User: The target is a thioredoxin-like fold domain-containing protein from the Patescibacteria group, and the binder is a nanobody.

Target: MIFFLPYIYIIIGHMVTLQVVTVPGCVECRRFEEWWKVNSAQFPNVKFEEINALEQKGQELVFKYSIFSSPGLIINGDLFSTGGVNTEKLAAKLKEL

Starting nanobody: EVQLVESGGGLVQPGGSLRLSCAASGRTVSDLDMAWYRQAPGKGRELVAGIPSGGSTLYADSVKGRFTISRDNAKNTLYLQMNSLRPEDTAVYYCAAVDLSKITERGGFIQIVVYWGQGTLVTVSS

Backbone model:
């Protein structure tokens, strides 16, 4: 006997945005990109976008978030960090979301 | 070596206008990405308006339609025209120049060179 539930629970996908503002030649940006490549499968709900600070969109983010040390990490439109990336804190933050 | 000096702040009633000026020396303002930031009491510094050297102007949503950023290359000066001022516009206003052609490496990071003025106080009070 199959029970039909009266509620269709629509699971709205929890898309978390992660924007990373980078500068060409940035060692810490490359370190983060390598870490993300290895670890991104743990965060399937995260939409990742890399943005070059020298391009128009990147310049806008540099101004808006005062990103004067690369990389700059923005999660759901809020500045998370600039400069070196604490990957333990980042992973913890993304797991909360 | 860029030096920035703000002026034009003061006390103004709601609905009034002010024009802030930022005199630059050491570099031509047309070669720099320049912006106005503000810091209200007890808050962090936030973007007000930006004018990239090669791009379109940017405004914080809270000031769109009221404030206009511009530069006068002959006077080497950045301006912020502030109209329809509100009490929430009360802040210290800072001129900034961002030089993306000058980056430094510090501990594996790329640091973008930013020059700041000393700030000018704008008080909007009824």
């Amino acid at each position: 006997m199959i029970f039909f539930l009266p509620y269709i629970y629509i699971i709205i996908g929890h898309m978390v945005t992660l924007q990373v503002v980078t500068v060409p030649g940035c060692v810490e940006c490359r370190r983060f990109e390598e870490w993300w490549k290895v670890n991104s499968a743990q965060f399937p709900n995260v939409k990742f976008e890399e943005i070059n600070a020298l391009e128009q969109k990147g310049q806008e983010l540099v101004f808006k978030y005062s990103i004067f040390s690369s990389p700059g990490l923005i999660i759901n439109g809020d500045l998370f960090s600039t400069g070196g990336v604490n990957t333990e804190k980042l992973a913890a933050k993304l797991k909360e979301l | 070596e860029v030096q920035l000096v703000e002026s034009g702040g003061g006390l103004v009633q709601p609905g009034g206008s002010l024009r802030l000026s930022c005199a630059a020396s050491g570099r031509t303002v047309s070669d720099l990405d320049m912006a106005w930031y503000r810091q209200a009491p007890g808050k962090g510094r936030e973007l007000v308006a930006g004018i990239p050297s090669g791009g379109s102007t940017l405004y914080a949503d809270s000031v769109k339609g009221r404030f206009t950023i511009s530069r006068d290359n002959a006077k080497n000066t950045l301006y912020l025209q502030m109209n329809s001022l509100r009490p929430e516009d009360t802040a210290v206003y800072y001129c900034a120049a961002v030089d993306l052609s000058k980056i430094t490496e510090r501990g594996g990071f790329i640091q973008i060179v930013v020059y700041w003025g000393q700030g000018t106080l704008v008080t909007v009070s009824s």

What is the site like?

Reply: It spans a target helix carrying Gln59, Val62 and Phe63, the stretch from Val23 to Glu28, and loops holding Leu54, Phe68 to Ser70, Gly83 and Gly84. Numbering is sequential along each chain, with no antibody scheme. All structures and outcomes here are computed predictions, plausible but untested by experiment.

User: What does Phe109Tyr do in the nanobody's CDR3?

Reply: It scores about level with the start, which remains the current lead. Either ring rests against the target's Glu28, Gly83 and Gly84, and the added hydroxyl finds no new partner.

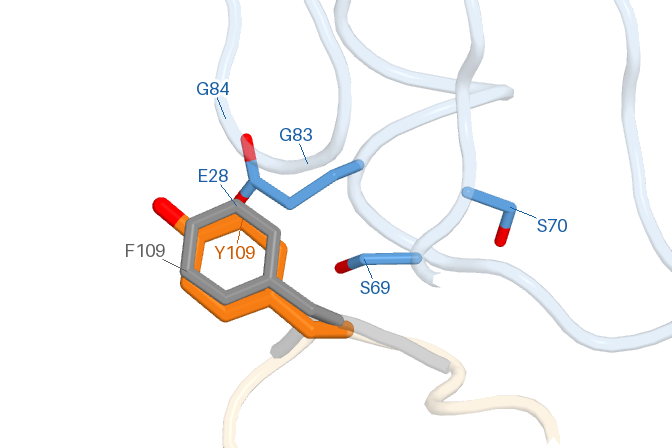
Phe109Tyr, with the old side chain gray, the new one orange, and target Glu28, Ser69, Ser70, Gly83 and Gly84 blue. Each close-up shows one of several predicted models, with close polar atoms joined by dashes; some don't hold up in repeat predictions, and the text doesn't count them.

User: And Leu100Ser, in the same loop?

Reply: That design is predicted to bind far worse. Leucine lies against target Leu54 and Gln59, while the serine version cannot be placed reliably. A small polar group probably cannot replace that hydrophobic cover.

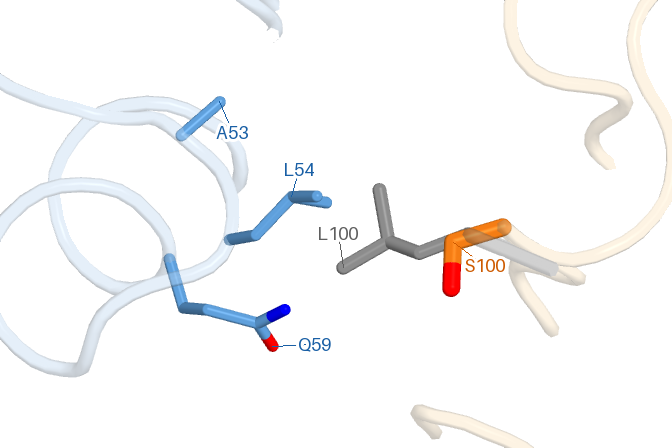
Leu100Ser beside target Ala53, Leu54 and Gln59.

User: How does Phe109Ser fare?

Reply: It scores above the start and becomes the current lead. Serine trades the ring's packing for a hydrogen bond to the backbone of target Ser70. Nearby, the binder's Gly108 and Ile110 gain backbone hydrogen bonds to target Val27 and Ser70 respectively, and its Gln111 settles against target Ser69. Shedding the ring may let the loop sit closer.

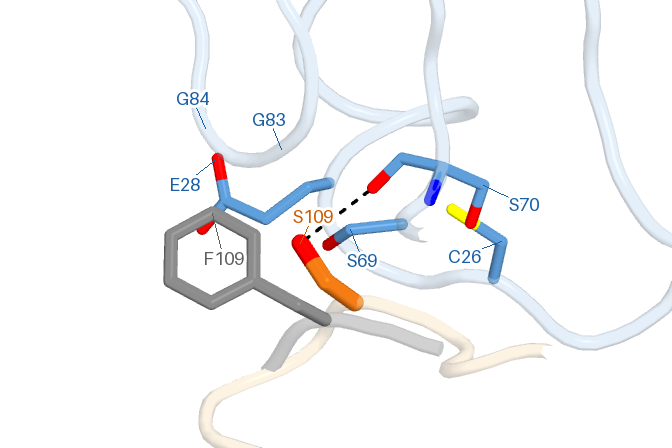
Phe109Ser among target Glu28, Ser70, Gly83 and Gly84.

User: What about Ile112Leu, further along CDR3?

Reply: This edit is predicted to stabilize the complex and is kept. Both isomers touch target Val62 and Phe68 and share a backbone hydrogen bond with the latter, while binder Val98 loses contact with target Phe63. The contacts don't explain the gain, though leucine's branching, further from the backbone, may fit more easily.

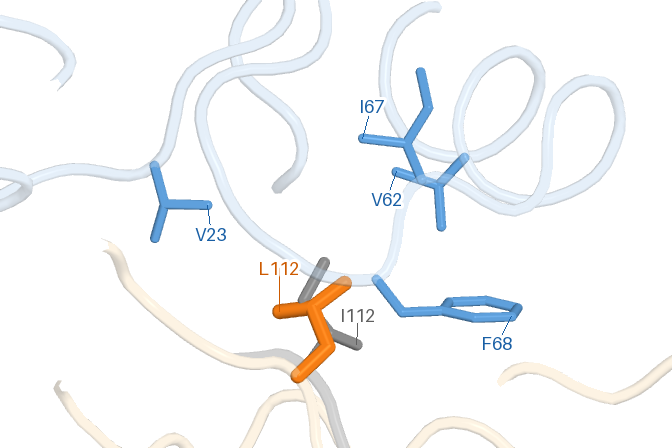
Ile112Leu with target Val23, Val62, Ile67 and Phe68.

User: And Gln111Tyr next door?

Reply: It is inferior by the score, so glutamine stays. Tyrosine still leans on target Ser69 but gives up glutamine's hydrogen bond to it, a likely cost. Binder Leu112 also loses touch with target Val62.

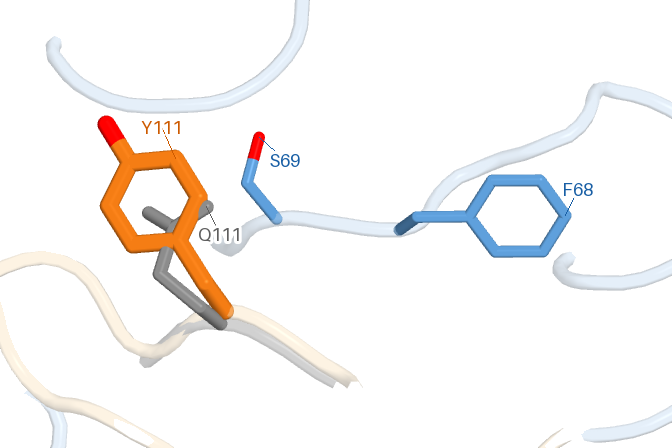
Gln111Tyr beside target Phe68 and Ser69.

User: What happens with Leu112Asn?

Reply: The design scores far below the current lead. Leucine nestles against target Val62 and Phe68, whereas asparagine leaves the binding arrangement uncertain. The two are similar in size, which suggests that this greasy patch suits a polar amide poorly.

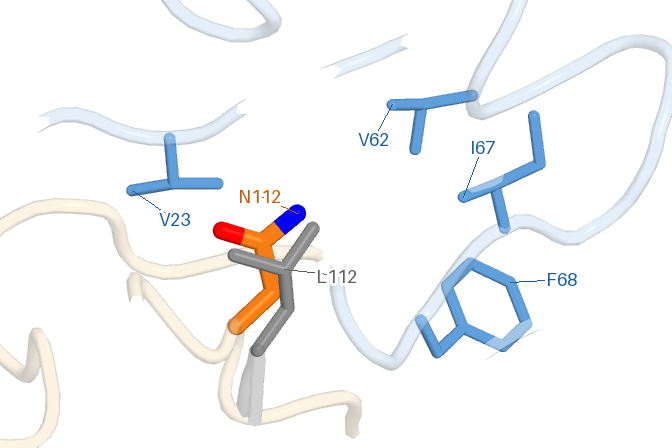
Leu112Asn laid onto the earlier design's pose, near target Val62 and Phe68.

User: Over in CDR2, what does Gly50Ala do?

Reply: Predicted binding is about unchanged, and glycine stays. The added methyl turns a glancing contact with target Phe63 into real packing, and binder Val98 regains that ring. However, binder Pro52 loses it and Leu112 parts from target Val62, so the changes may cancel.

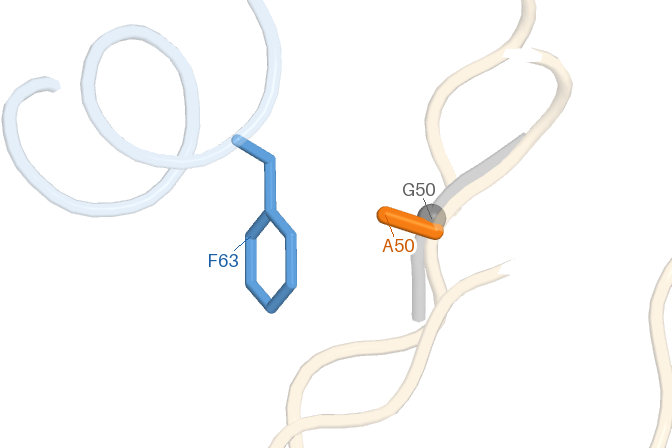
Gly50Ala next to target Phe63.

User: Back in CDR3, how about Ser109Asn?

Reply: It is a poorer predicted binder and is dropped. In the current lead, serine hydrogen-bonds to the backbones of target Ser70 and Gly84. Asparagine keeps the Gly84 bond and meets target Gly83, but loses the Ser70 bond, which may need serine's shorter reach.

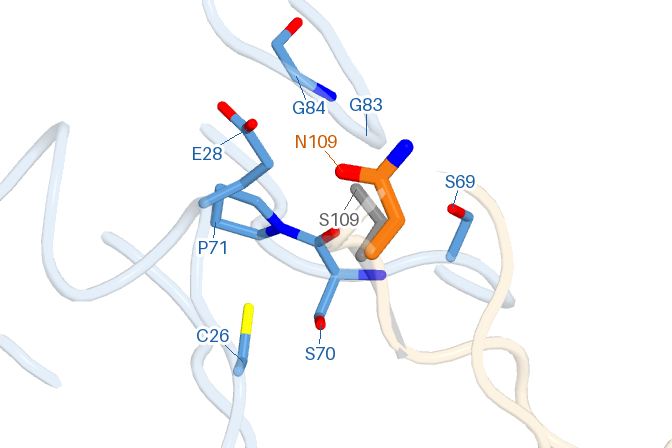
Ser109Asn among target Ser70, Gly83 and Gly84.

User: What comes of Pro52Ile in CDR2?

Reply: This design is superior by the score and takes over as the current lead. Proline contacts target Gln59 and Phe63, and isoleucine keeps both while reaching target Gln56. The longer hydrophobic side chain seems to cover more of the helix face.

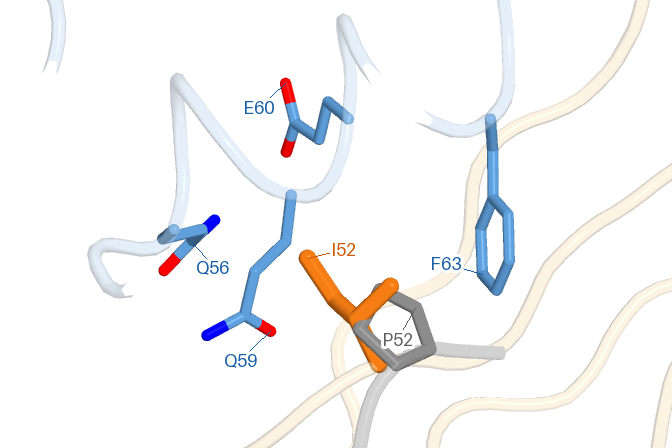
Pro52Ile facing target Gln56, Gln59, Glu60 and Phe63.

User: And Ile52Leu?

Reply: The two score about alike, so isoleucine remains. Leucine meets the same target residues, Gln56, Gln59 and Phe63, suggesting that branching matters little here.

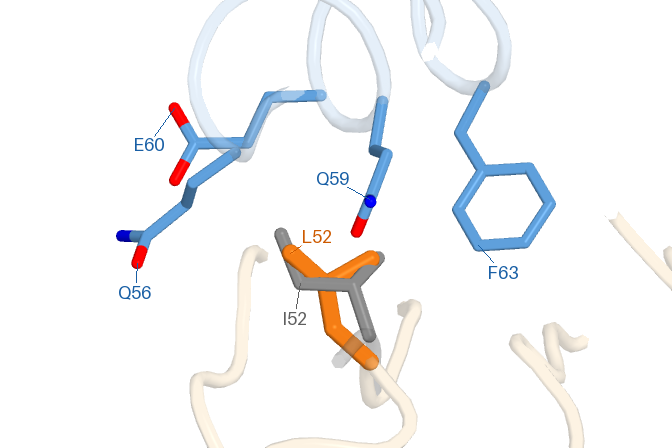
Ile52Leu facing target Gln56, Gln59, Glu60 and Phe63.

User: What does Ile103Leu do in CDR3?

Reply: It is predicted to bind better and is carried forward. Isoleucine has no lasting target contact at this stage, and leucine only grazes target Val23. So faint a touch hardly explains the gain.

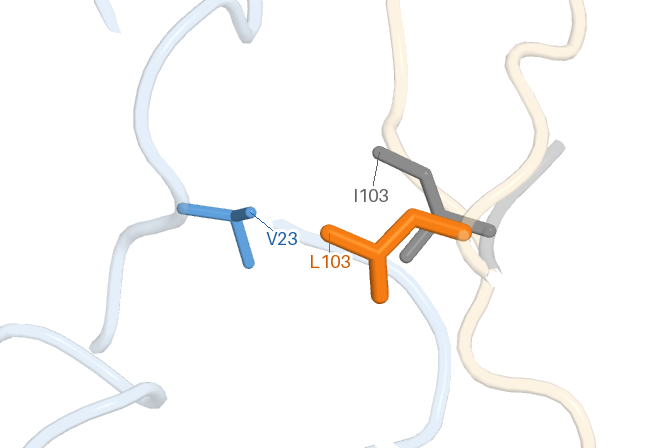
Ile103Leu near target Val23.

User: How does Gln111Leu compare?

Reply: It is predicted to destabilize the complex and is set aside. Leucine sits against target Ser69 without the hydrogen bond, and binder Ile52 slips away from target Gln56. Tyrosine loses that same bond, which points to glutamine's amide as the useful feature.

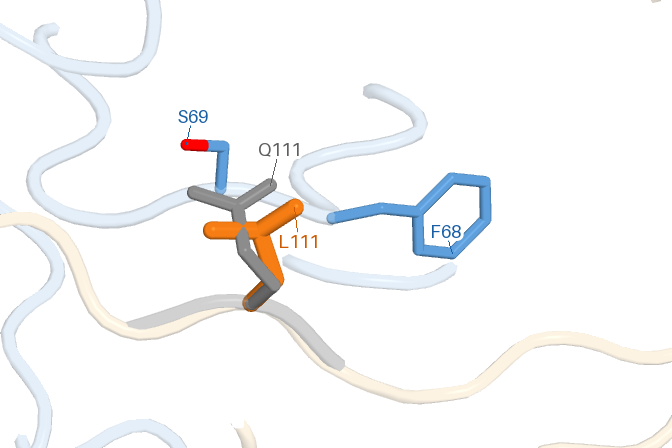
Qln111Leu beside target Phe68 and Ser69.

User: What about Ile52Leu now that Leu103 is present?

Reply: Again it is roughly tied with the current lead, which keeps isoleucine. Either side chain spans target Gln56, Gln59 and Phe63.

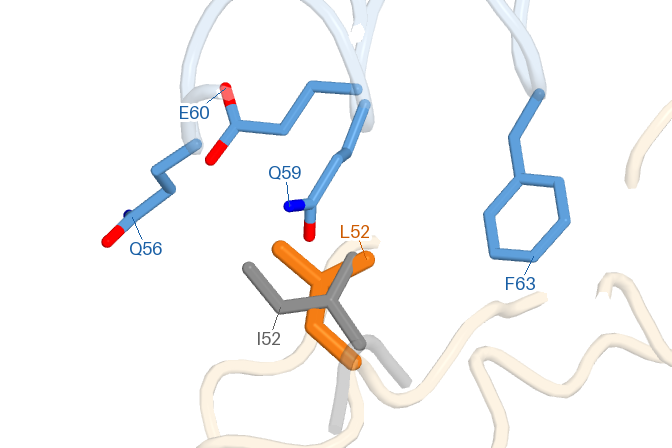
Ile52Leu alongside target Gln56, Gln59, Glu60 and Phe63.

User: And Val113Ala in CDR3?

Reply: This is a better predicted binder, and it becomes the current lead. Neither residue holds a consistent contact with the target, but binder Val98 gains packing against target Phe68. The benefit is presumably indirect, perhaps from how the loop settles around a smaller side chain.

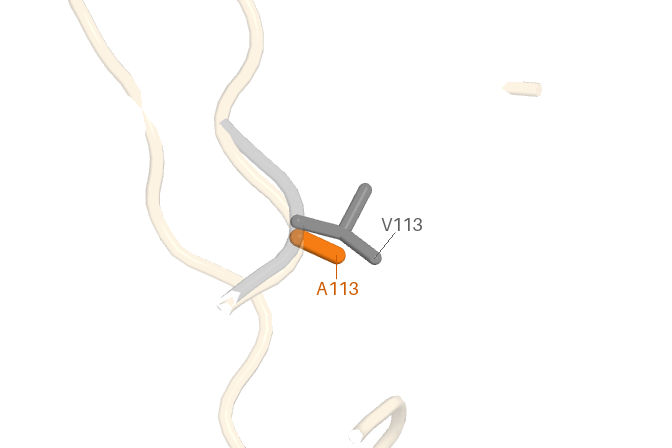
Val113Ala, with no target residue close enough to draw.

User: What does Gly107Met do in that loop?

Reply: The score hardly moves, and glycine is retained. Both residues merely brush target Glu28, so methionine's length adds no real interface.

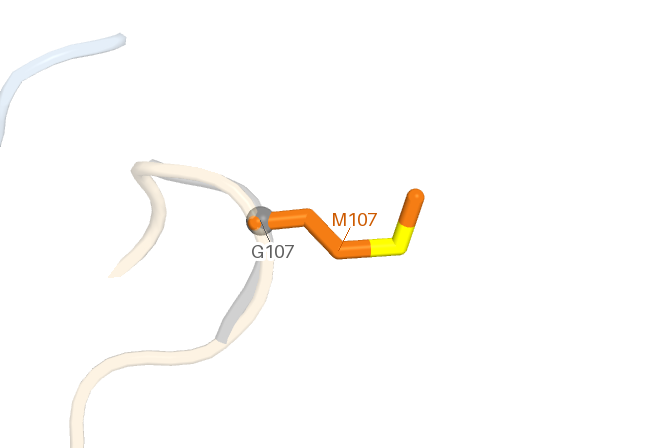
Gly107Met, with no target residue near enough to show.

User: How about Ser53Thr in CDR2?

Reply: It is predicted to bind about equally well and is not adopted. Serine and threonine both just skim target Gln59, apparently leaving the extra methyl little to do.

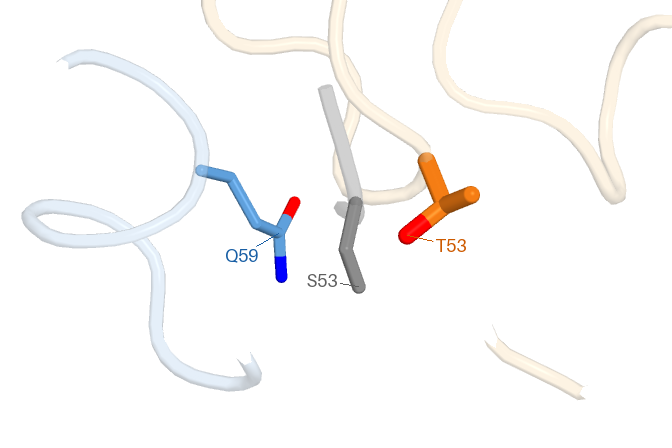
Ser53Thr near target Gln59.

User: What happens with Val98Phe, at the base of CDR3?

Reply: It scores below the current lead, so valine stays. Phenylalanine keeps valine's contacts with target Phe63 and Phe68 and adds target Val62, while binder Leu58 picks up Phe63. Those additions don't account for the decline, though the ring may crowd an already filled space.

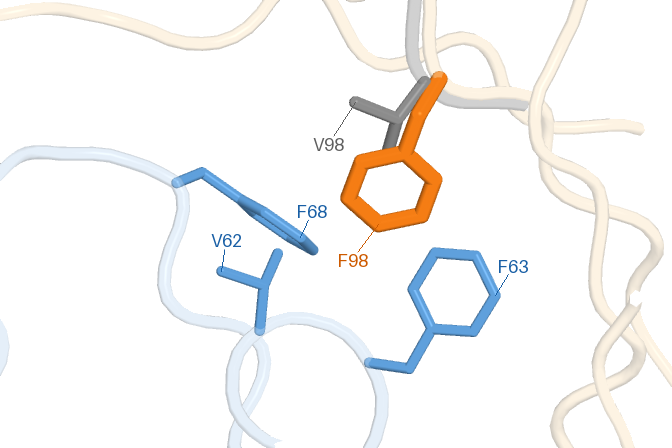
Val98Phe among target Val62, Phe63 and Phe68.

User: And Gly50Trp in CDR2?

Reply: The design is predicted to bind worse and is not kept. Where glycine scarcely reaches target Phe63, tryptophan presses on target Gln59, Glu60 and Phe63, but binder Leu100 loses target Leu54. Since alanine is tolerated, the bulky ring may be nudging the nanobody out of position.

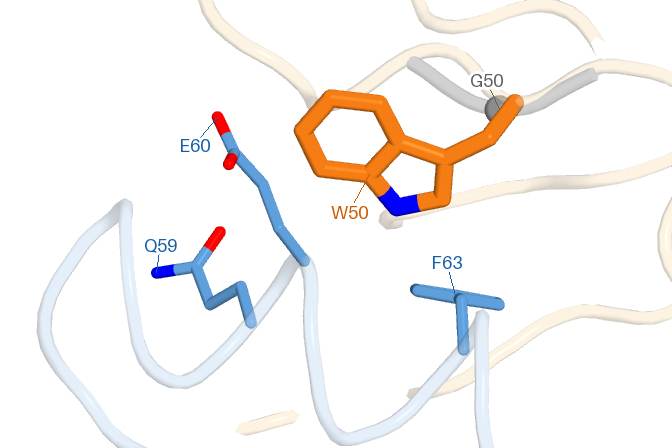
Gly50Trp facing target Gln59, Glu60 and Phe63.

User: Which design comes out best overall?

Reply: The one combining Pro52Ile, Ile103Leu, Phe109Ser, Ile112Leu and Val113Ala. It scores far above the start, and its interface is modelled with confidence.

Its sequence: EVQLVESGGGLVQPGGSLRLSCAASGRTVSDLDMAWYRQAPGKGRELVAGIISGGSTLYADSVKGRFTISRDNAKNTLYLQMNSLRPEDTAVYYCAAVDLSKLTERGGSIQLAVYWGQGTLVTVSS

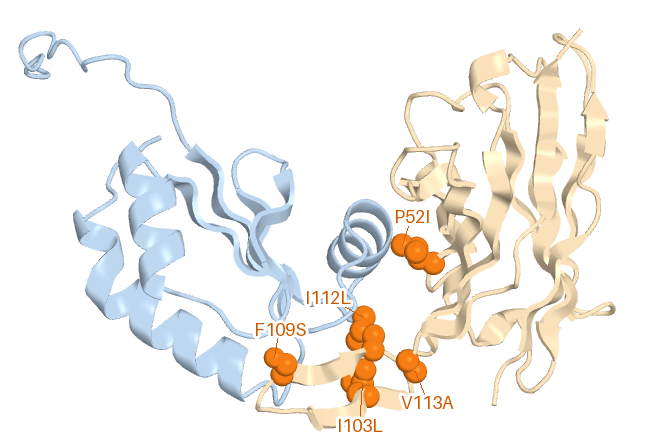
The whole final complex, target pale blue and binder pale orange, with side chains that differ from the start as orange spheres.

User: So what does this target want from a binder?

Reply: The predictions favor a CDR3 that pairs backbone to backbone with the target: binder Gly108 with target Val27 and Glu28, Ile110 with target Ser70, and Leu112 with target Phe68. Along that stretch they prefer a small hydrogen-bonding serine at 109, glutamine at 111 to bond with target Ser69, and leucine at 112. Leu103 and Ala113 are favored too, for less clear reasons.

They also favor moderately sized hydrophobic side chains around the target helix: valine at 98, leucine at 100, and isoleucine or leucine at 52. The binder's Asp33, Ala35, Tyr37 and Leu47 surround target Phe63, and its Val114 and Trp116 cover target Phe68, although no edit tests these positions.

They argue most strongly against polar replacements such as serine at 100 or asparagine at 112. They also disfavor losing the hydrogen bond at 111, asparagine at 109, and large rings at 50, 98 or 109, even where a ring touches more of the target.